# Mutating a minibinder against Gll0097

The target is the Gll0097 protein from Gloeobacterales.

Target sequence: MSDVDRFKQAAGELVAEAAEVLDAYLAIDDRMFSWKNTFGWNDVSPLKPLVQPLIERLLAVSKQIKDLQGAAGELPEEIPEKAPLLGLFKVFANYVESLRFAVQTMGRVLEHIETRRLNGAEFKKTRYESDLLIYKSQIDKYQLYGEQLNTLIRQLR

Starting binder sequence: DDDDVDEDDLLFAPPPLSFLMYMAVRELFFLKKNGGDIDDIFKILSRLKILIRRRKRRLNDKSDDDDKFYNLIAKIILN

Here is the predicted structure of the unmutated complex.
């Protein structure tokens, strides 16, 4: 197996892990904004402990991408796949970081929603609205890098 | 019908449900404020319903809570 094939295989494994984390994140977000929660009926407390493991998985992926970037940077320049691999790892690192920030901010939004339901006197509406704006901005960012990642993955296939 | 839309185009860029709902509500509010055509409103709601169904298929989720939310939003906006 060539060195390039090993990089592609490692990248594929990390891409699969990131996709699993993304799907788990989307499932939490789906439950957070159901119509029941809009009327204050949905209890988001079971969702809170699901957030930190996703952040930890994304941190682990991010570290492994950086290790692959360093190793790929040592490839001989005459290898035609070197530049595409480095480009992939750069976009992938940016994607994983932006998704991790979105997941972290979703965690803060969940805490606001829980506080509003269980202890309304402690609810800080202005902070909640600010974290919603931050969350939307982070969603925009991971989607942008996700589109770039989709393109680069198709090009390497 | 968009059942043949390639979900790979959204592989790493799928919007979360919260974002889909936020954008749809903003579009519908803009149309209502500016005297929007009822056909444009139904087009936005139909697109939203399609996106929610694609999300359910991606996540293998059999809940119909999102369909109820779509119907509620449509009721609020059209009334």
């Amino acid at each position: 197996m060539s060195d390039v094939d090993r990089f592609k295989q490692a990248a594929g494994e990390l891409v699969a892990e990131a996709a699993e984390v993304l799907d788990a994140y989307l499932a939490i977000d789906d439950r957070m904004f159901s119509w029941k929660n809009t009327f204050g009926w949905n209890d988001v407390s079971p969702l809170k402990p699901l957030v930190q493991p996703l952040i930890e998985r994304l941190l682990a992926v991010s570290k492994q991408i950086k290790d692959l970037q360093g190793a790929a940077g040592e490839l001989p320049e005459e290898i035609p796949e070197k530049a595409p691999l480095l480009g992939l790892f750069k976009v992938f690192a940016n994607y994983v970081e932006s998704l991790r920030f979105a997941v972290q901010t979703m965690g803060r939004v969940l805490e606001h929603i829980e506080t509003r339901r269980l202890n309304g006197a402690e609810f800080k509406k202005t902070r909640y609205e600010s974290d919603l704006l931050i969350y939307k901005s982070q969603i925009d960012k991971y989607q942008l890098y996700g589109e770039q990642l989709n393109t680069l993955i198709r090009q390497l296939r | 019908d968009d059942d043949d839309v390639d979900e790979d185009d959204l592989l790493f860029a799928p919007p979360p449900l919260s974002f889909l709902m936020y954008m749809a509500v903003r579009e519908l509010f803009f149309l209502k404020k500016n005297g929007g055509d009822i056909d444009d409103i139904f087009k936005i709601l139909s697109r939203l319903k399609i996106l929610i169904r694609r999300r359910k298929r991606r996540l293998n989720d059999k809940s119909d809570d999102d369909d109820k939310f779509y119907n509620l939003i449509a009721k609020i906006i059209l009334n």

Every structure and every effect on binding described here is computed, and none is measured.

## Design 1

Q: Do the binder mutations Phe12→Leu and Asp65→Tyr enhance binding over the starting design, our first baseline?

A: No, predicted binding is about the same. Leu12 stays in the hydrophobic pocket around target Val15, Ala19, Tyr95 and Leu149, though it loses Ala18, Gly146 and Ile153. Tyr65 rests against target Trp35, as the aspartate does. We keep neither.

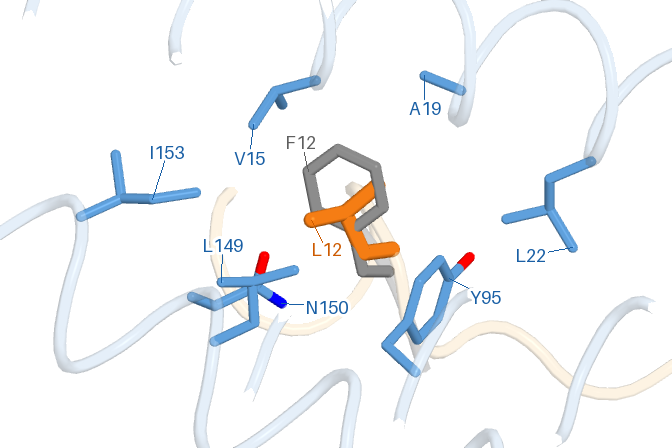
Phe12→Leu near target Val15, Tyr95 and Leu149, with the old side chain gray, the new one orange and target residues blue. Throughout, dashed lines are the polar contacts of just the one model drawn; some don't hold up in repeat predictions, and the text doesn't count them.

## Design 2

Q: What does Leu10→Phe do to affinity?

A: It leaves predicted affinity about where it is. This loop leucine only grazes target Asn150, and the larger ring finds no lasting partner. The baseline stands.

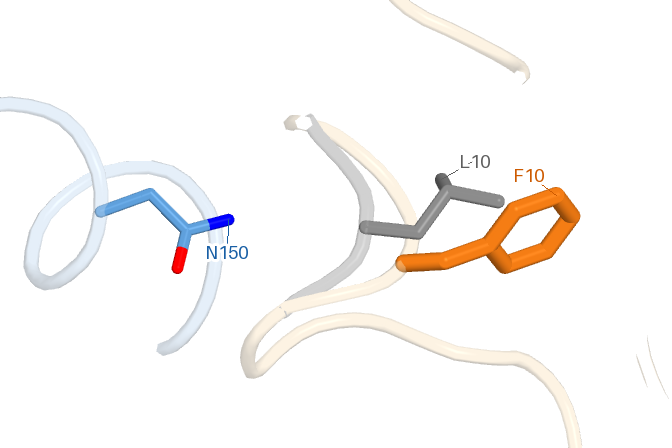
Leu10→Phe beside target Asn150.

## Design 3

Q: How would you characterise the effect of Leu11→Gly with Met21→Arg?

A: Favourable: predicted binding improves, and this becomes the baseline. In helix 1, Met21 has no steady partner, whereas Arg21 donates hydrogen bonds to the target backbone at Asp30 and Phe33. Position 11 remains peripheral, but glycine's flexibility may help binder Leu10 form its new backbone hydrogen bond to target Asn150. Either mutation could be responsible.

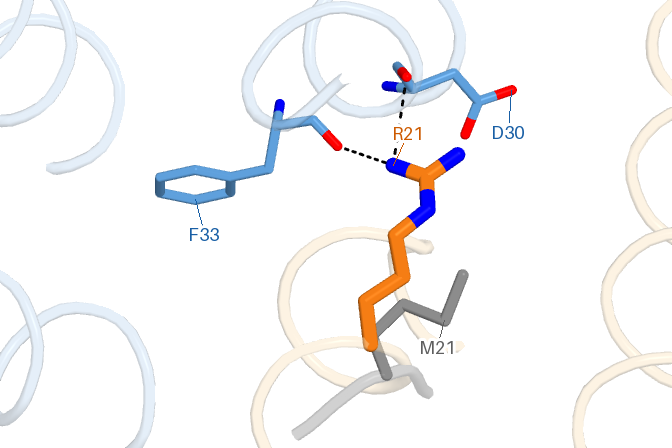
Met21→Arg beside target Asp30 and Phe33.

## Design 4

Q: True or false: Arg55→Ile with Asp65→Ala would outperform the baseline.

A: True, it is predicted to bind better, and both carry forward. Yet position 55 in helix 2 loses its salt bridge to target Asp30, and position 65 in helix 3 loses its bridge to target Lys36. Binder Arg21 newly leans on target Trp35, but the contacts do not readily explain the gain.

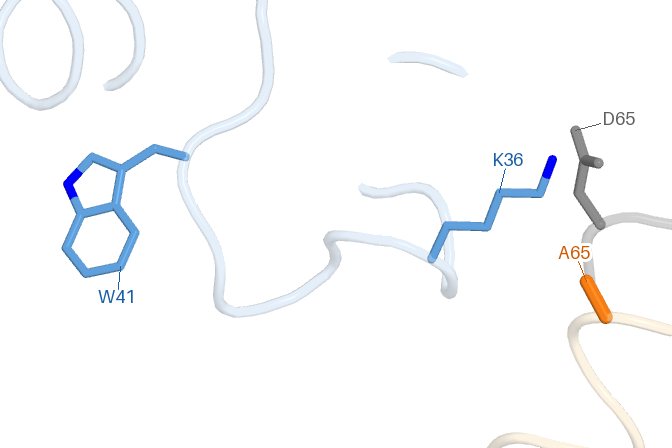
Asp65→Ala with target Lys36 and Trp41.

## Design 5

Q: With Leu10→Ala and Ala13→Pro, does the binder hold more tightly or more loosely?

A: Far more loosely, by prediction, and it cannot be placed reliably. In the baseline, the loop's Ala13 nestles against target Gln143, Gly146 and Glu147, with a backbone hydrogen bond to Gln143. Proline lacks an amide hydrogen and may disrupt that arrangement, though the two mutations are not separated here. We drop both.

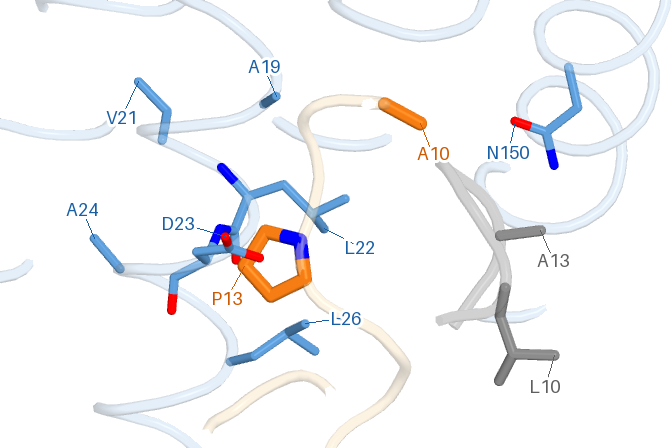
Ala13→Pro and Leu10→Ala laid onto the earlier pose, with target Leu22, Asp23 and Asn150.

## Design 6

Q: How does Phe69→Tyr stack up against the baseline?

A: Behind it in predicted binding. From helix 3, Phe69 meets the aromatic target residues Trp35 and Phe39, while Tyr69 holds no steady contact. The added hydroxyl may suit this nonpolar patch poorly, and phenylalanine stays.

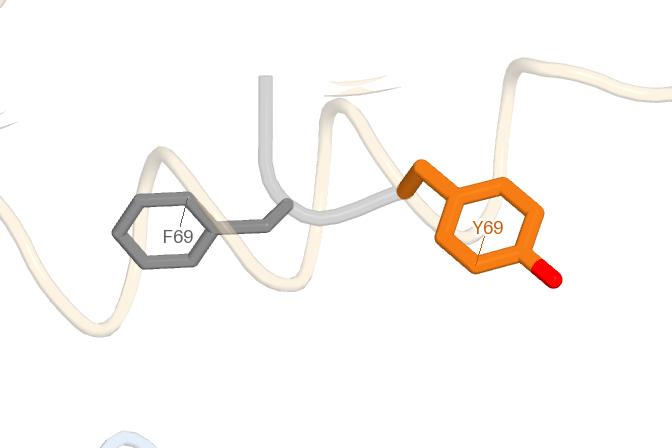
Phe69→Tyr, with the old binder laid onto the new pose and no target residue near enough to draw.

## Design 7

Q: Does Leu59→Phe with Ala65→Asp enhance binding?

A: Yes, predicted binding improves, giving a new baseline. In helix 2, Phe59 keeps the leucine's contact with target Leu26 and extends over Ala27 and Asp30. The restored Asp65 only brushes target Trp35 and Lys36. The broader ring is a plausible cause, but it is not tested alone.

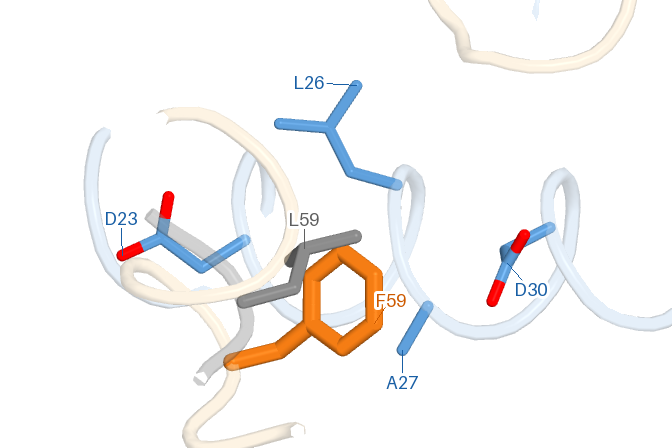
Leu59→Phe with target Leu26, Ala27 and Asp30.

## Design 8

Q: What do Ala13→His and Asp61→Tyr do to affinity?

A: They sharply reduce predicted affinity, leaving no trustworthy pose, and are discarded. Replacing the loop's Asp61 should ease repulsion from target Asp30, but histidine may be too bulky for the alanine's place against target Gly146. The pair leaves the cause uncertain.

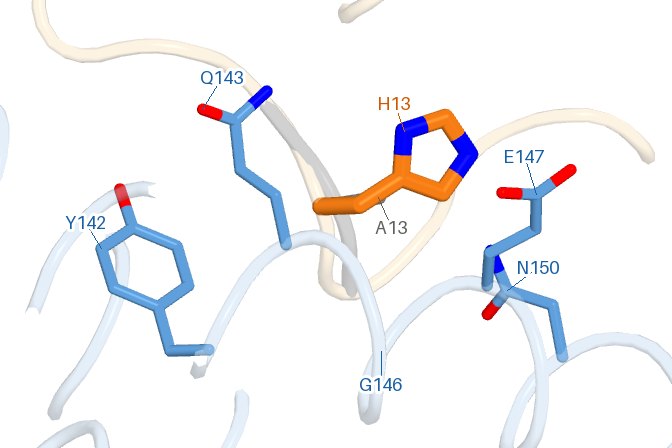
Ala13→His among target Gln143, Gly146 and Glu147.

## Design 9

Q: How would you characterise Ala13→Glu alone?

A: Very unfavourable: predicted binding suffers greatly, and again the placement is unreliable. Glutamate would bring bulk and negative charge beside target Glu147. Every design that replaces Ala13 fares badly, suggesting a tight space that needs a small residue. Alanine stays.

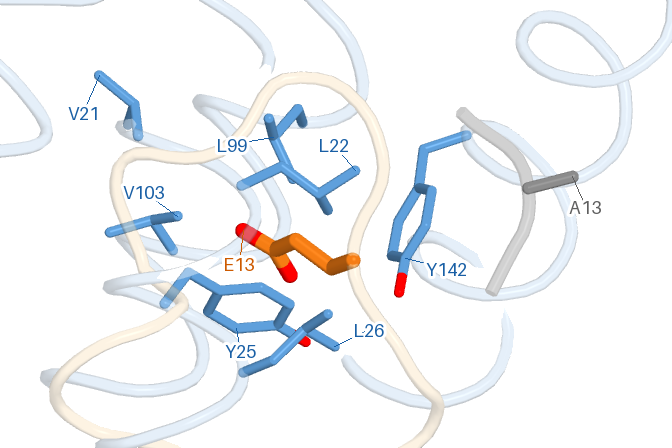
Ala13→Glu laid onto the earlier pose, with target Leu22, Tyr25 and Tyr142.

## Design 10

Q: True or false: Phe12→Leu with Leu78→Phe would outperform the baseline.

A: False, the two roughly tie in predicted binding, so the baseline holds. Leu12 again fills part of the pocket by target Val15 and Leu149, which apparently tolerates a smaller hydrophobic group. Position 78, in helix 3, has no lasting contact either way.

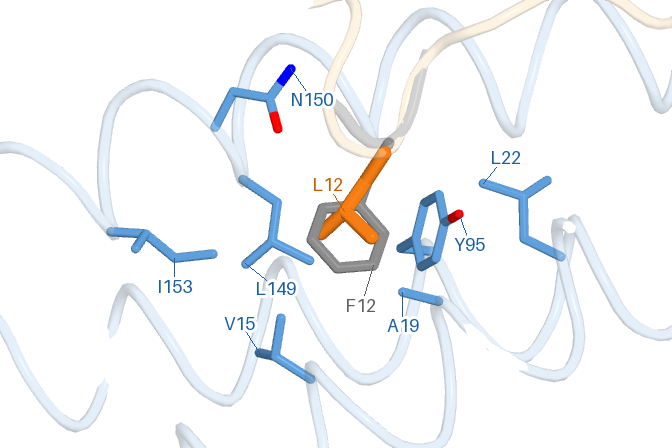
Phe12→Leu among target Val15, Ala19, Tyr95 and Leu149.

## Design 11

Q: Does Ser18→His bind more tightly or more loosely than the baseline?

A: Neither; it is expected to bind about as well. Histidine, like serine, hydrogen-bonds to target Asp29 and lies against Phe33, although binder Leu17 loses its backbone bond to that aspartate. We retain serine at this early turn of helix 1.

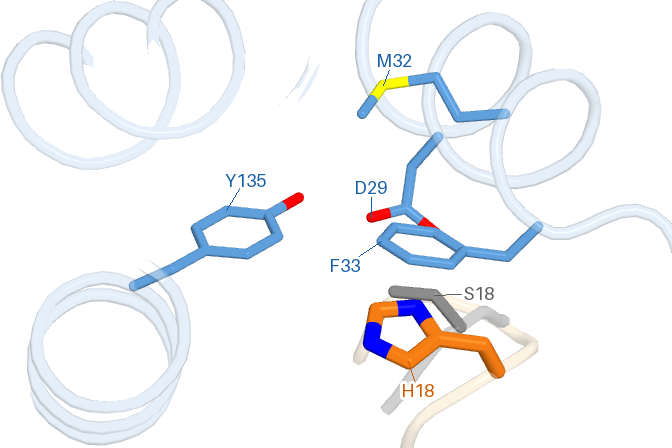
Ser18→His near target Asp29 and Phe33.

## Design 12

Q: How does Pro14→Arg compare with the baseline?

A: It comes out ahead in predicted binding and is adopted. Arg14 preserves the loop's contact with target Leu26 and backbone hydrogen bond to Tyr142, while its positive charge adds a salt bridge to target Asp23. The pose also shifts, pairing binder Asp6 with target Arg154, so the gain may have several sources.

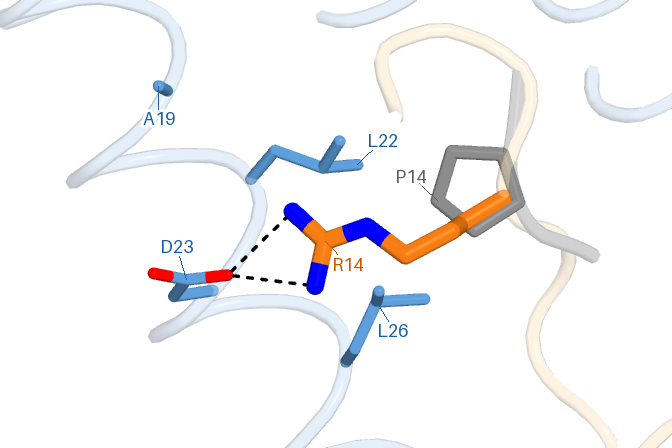
Pro14→Arg with target Leu22, Asp23 and Leu26.

## Design 13

Q: Does Arg26→Ile enhance binding?

A: No, predicted binding is essentially unaltered, and arginine stays. Helix 1 loses a salt bridge to target Glu129 and most of its contact with Leu132, which suggests that these contribute little.

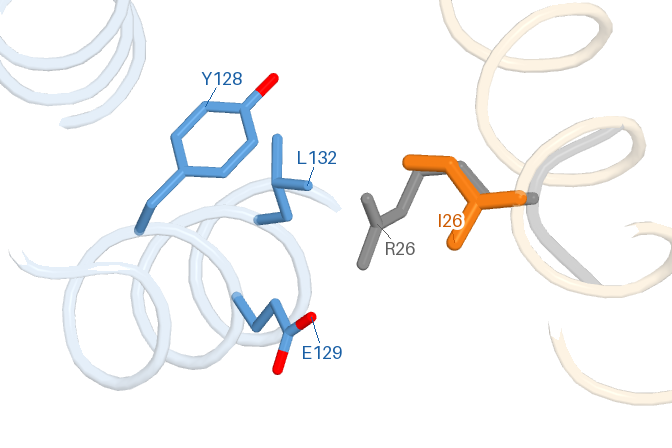
Arg26→Ile near target Tyr128, Glu129 and Leu132.

## Design 14

Q: What does Ile55→Arg do to affinity?

A: It raises predicted affinity, and we keep it. Ile55 has no steady partner, whereas arginine restores the salt bridge to target Asp30. Binder Asp9, Leu10 and Phe12 also gain backbone hydrogen bonds, while Asp6 loses its bridge. Design 4 may therefore improve despite losing Arg55, or the arginine's value may depend on the intervening mutations.

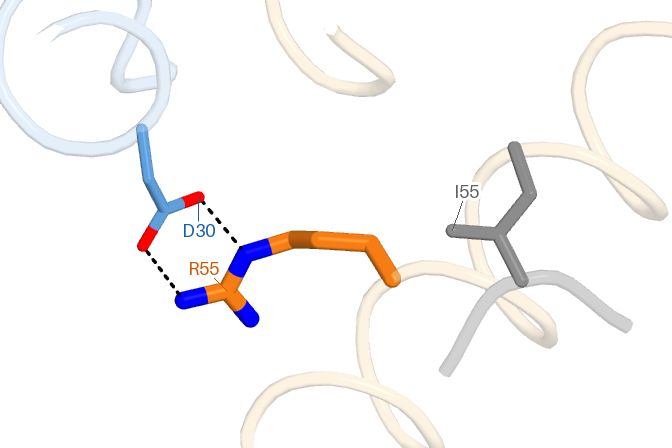
Ile55→Arg beside target Asp30, with the old binder laid onto the new pose.

## Design 15

Q: How would you describe the effect of Tyr22→Ile?

A: Strongly unfavourable: predicted binding falls far, so tyrosine stays. From helix 1, its ring lies against target Phe33 and Leu132, and its hydroxyl bonds to target Tyr128. The shorter isoleucine keeps none of this.

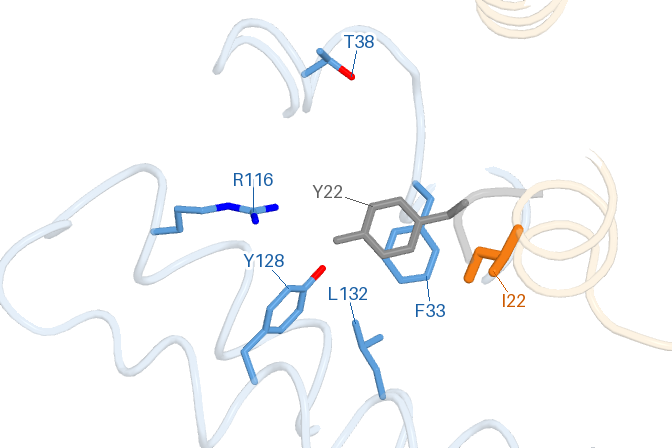
Tyr22→Ile among target Phe33, Tyr128 and Leu132.

## Design 16

Q: True or false: Pro16→Met with Asp65→Glu would beat the baseline.

A: False, the prediction is a near tie, and neither is kept. Met16 covers the same largely hydrophobic surface as the loop proline, including target Tyr25, Leu26, Ile139 and Tyr142. Position 65 still only skims target Trp35.

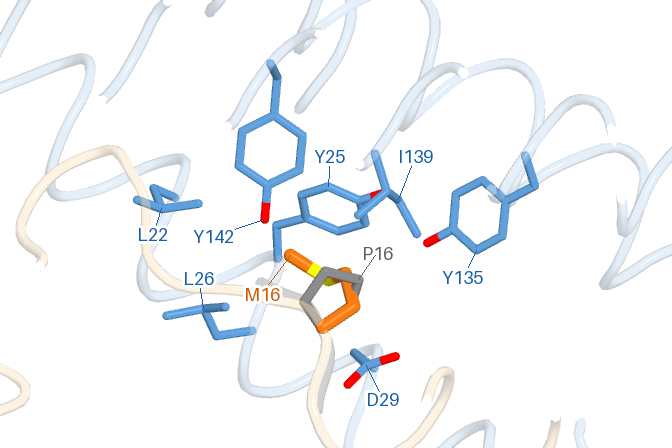
Pro16→Met with target Tyr25, Leu26, Ile139 and Tyr142.

## Design 17

Q: Do Leu17→Gln and Tyr22→Asn make binding tighter or looser?

A: Looser, in the prediction, and we drop both. Gln17 keeps the backbone hydrogen bond to target Asp29. Asn22 still touches target Phe33 but loses Leu132 and Tyr128. That remaining contact may explain why the loss is milder than with isoleucine, though Gln17 could also matter.

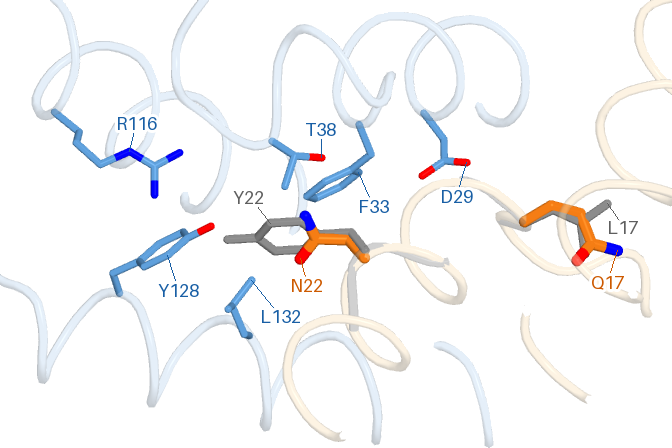
Tyr22→Asn and Leu17→Gln with target Asp29, Phe33, Tyr128 and Leu132.

## Design 18

Q: How does Arg21→Met stack up?

A: Far behind the baseline in predicted binding, so arginine stays. Methionine cannot donate the hydrogen bond to the backbone of target Phe33. The pose shifts, and binder Asp9 and Leu10 lose their backbone bonds to the target. This lone reversal supports a role for Arg21 in the gain of design 3.

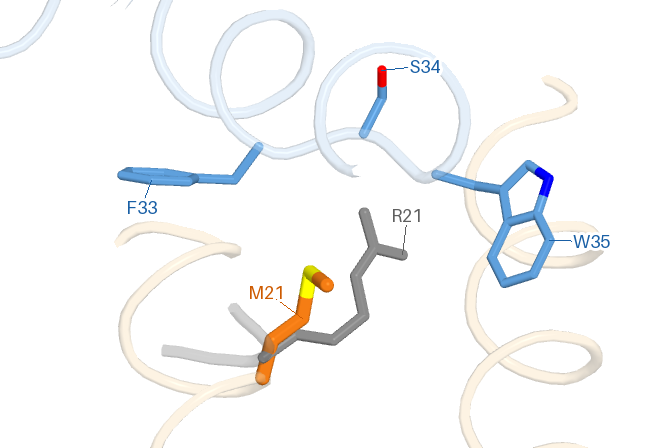
Arg21→Met beside target Phe33, Ser34 and Trp35.

## What this target wants

The best overall is design 14, predicted to bind far better than the start. It carries Leu11→Gly, Pro14→Arg, Met21→Arg and Leu59→Phe.

Final sequence: DDDDVDEDDLGFARPPLSFLRYMAVRELFFLKKNGGDIDDIFKILSRLKILIRRRKRRFNDKSDDDDKFYNLIAKIILN

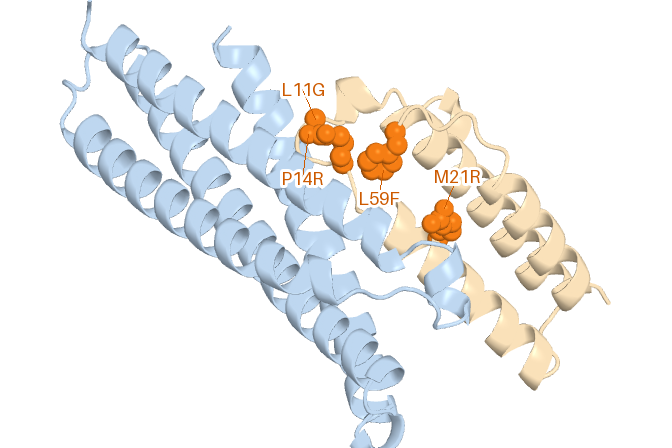
The final complex, with the target pale blue, the binder pale orange and side chains that differ from the start as orange spheres.

In the binder's loop, the predictions favor a hydrophobic residue at 12, a small alanine at 13 against target Gly146, and arginine at 14 facing target Asp23. Proline or methionine serves at 16.

In the helices, they favor Arg21 bonding to the target backbone, Tyr22 reaching target Phe33, Tyr128 and Leu132, and, in the final setting, Arg55 paired with target Asp30. Phenylalanine suits position 69 and probably 59.

They argue against proline, bulk or charge at binder position 13, shorter side chains at 22, methionine at 21 and an added hydroxyl at 69.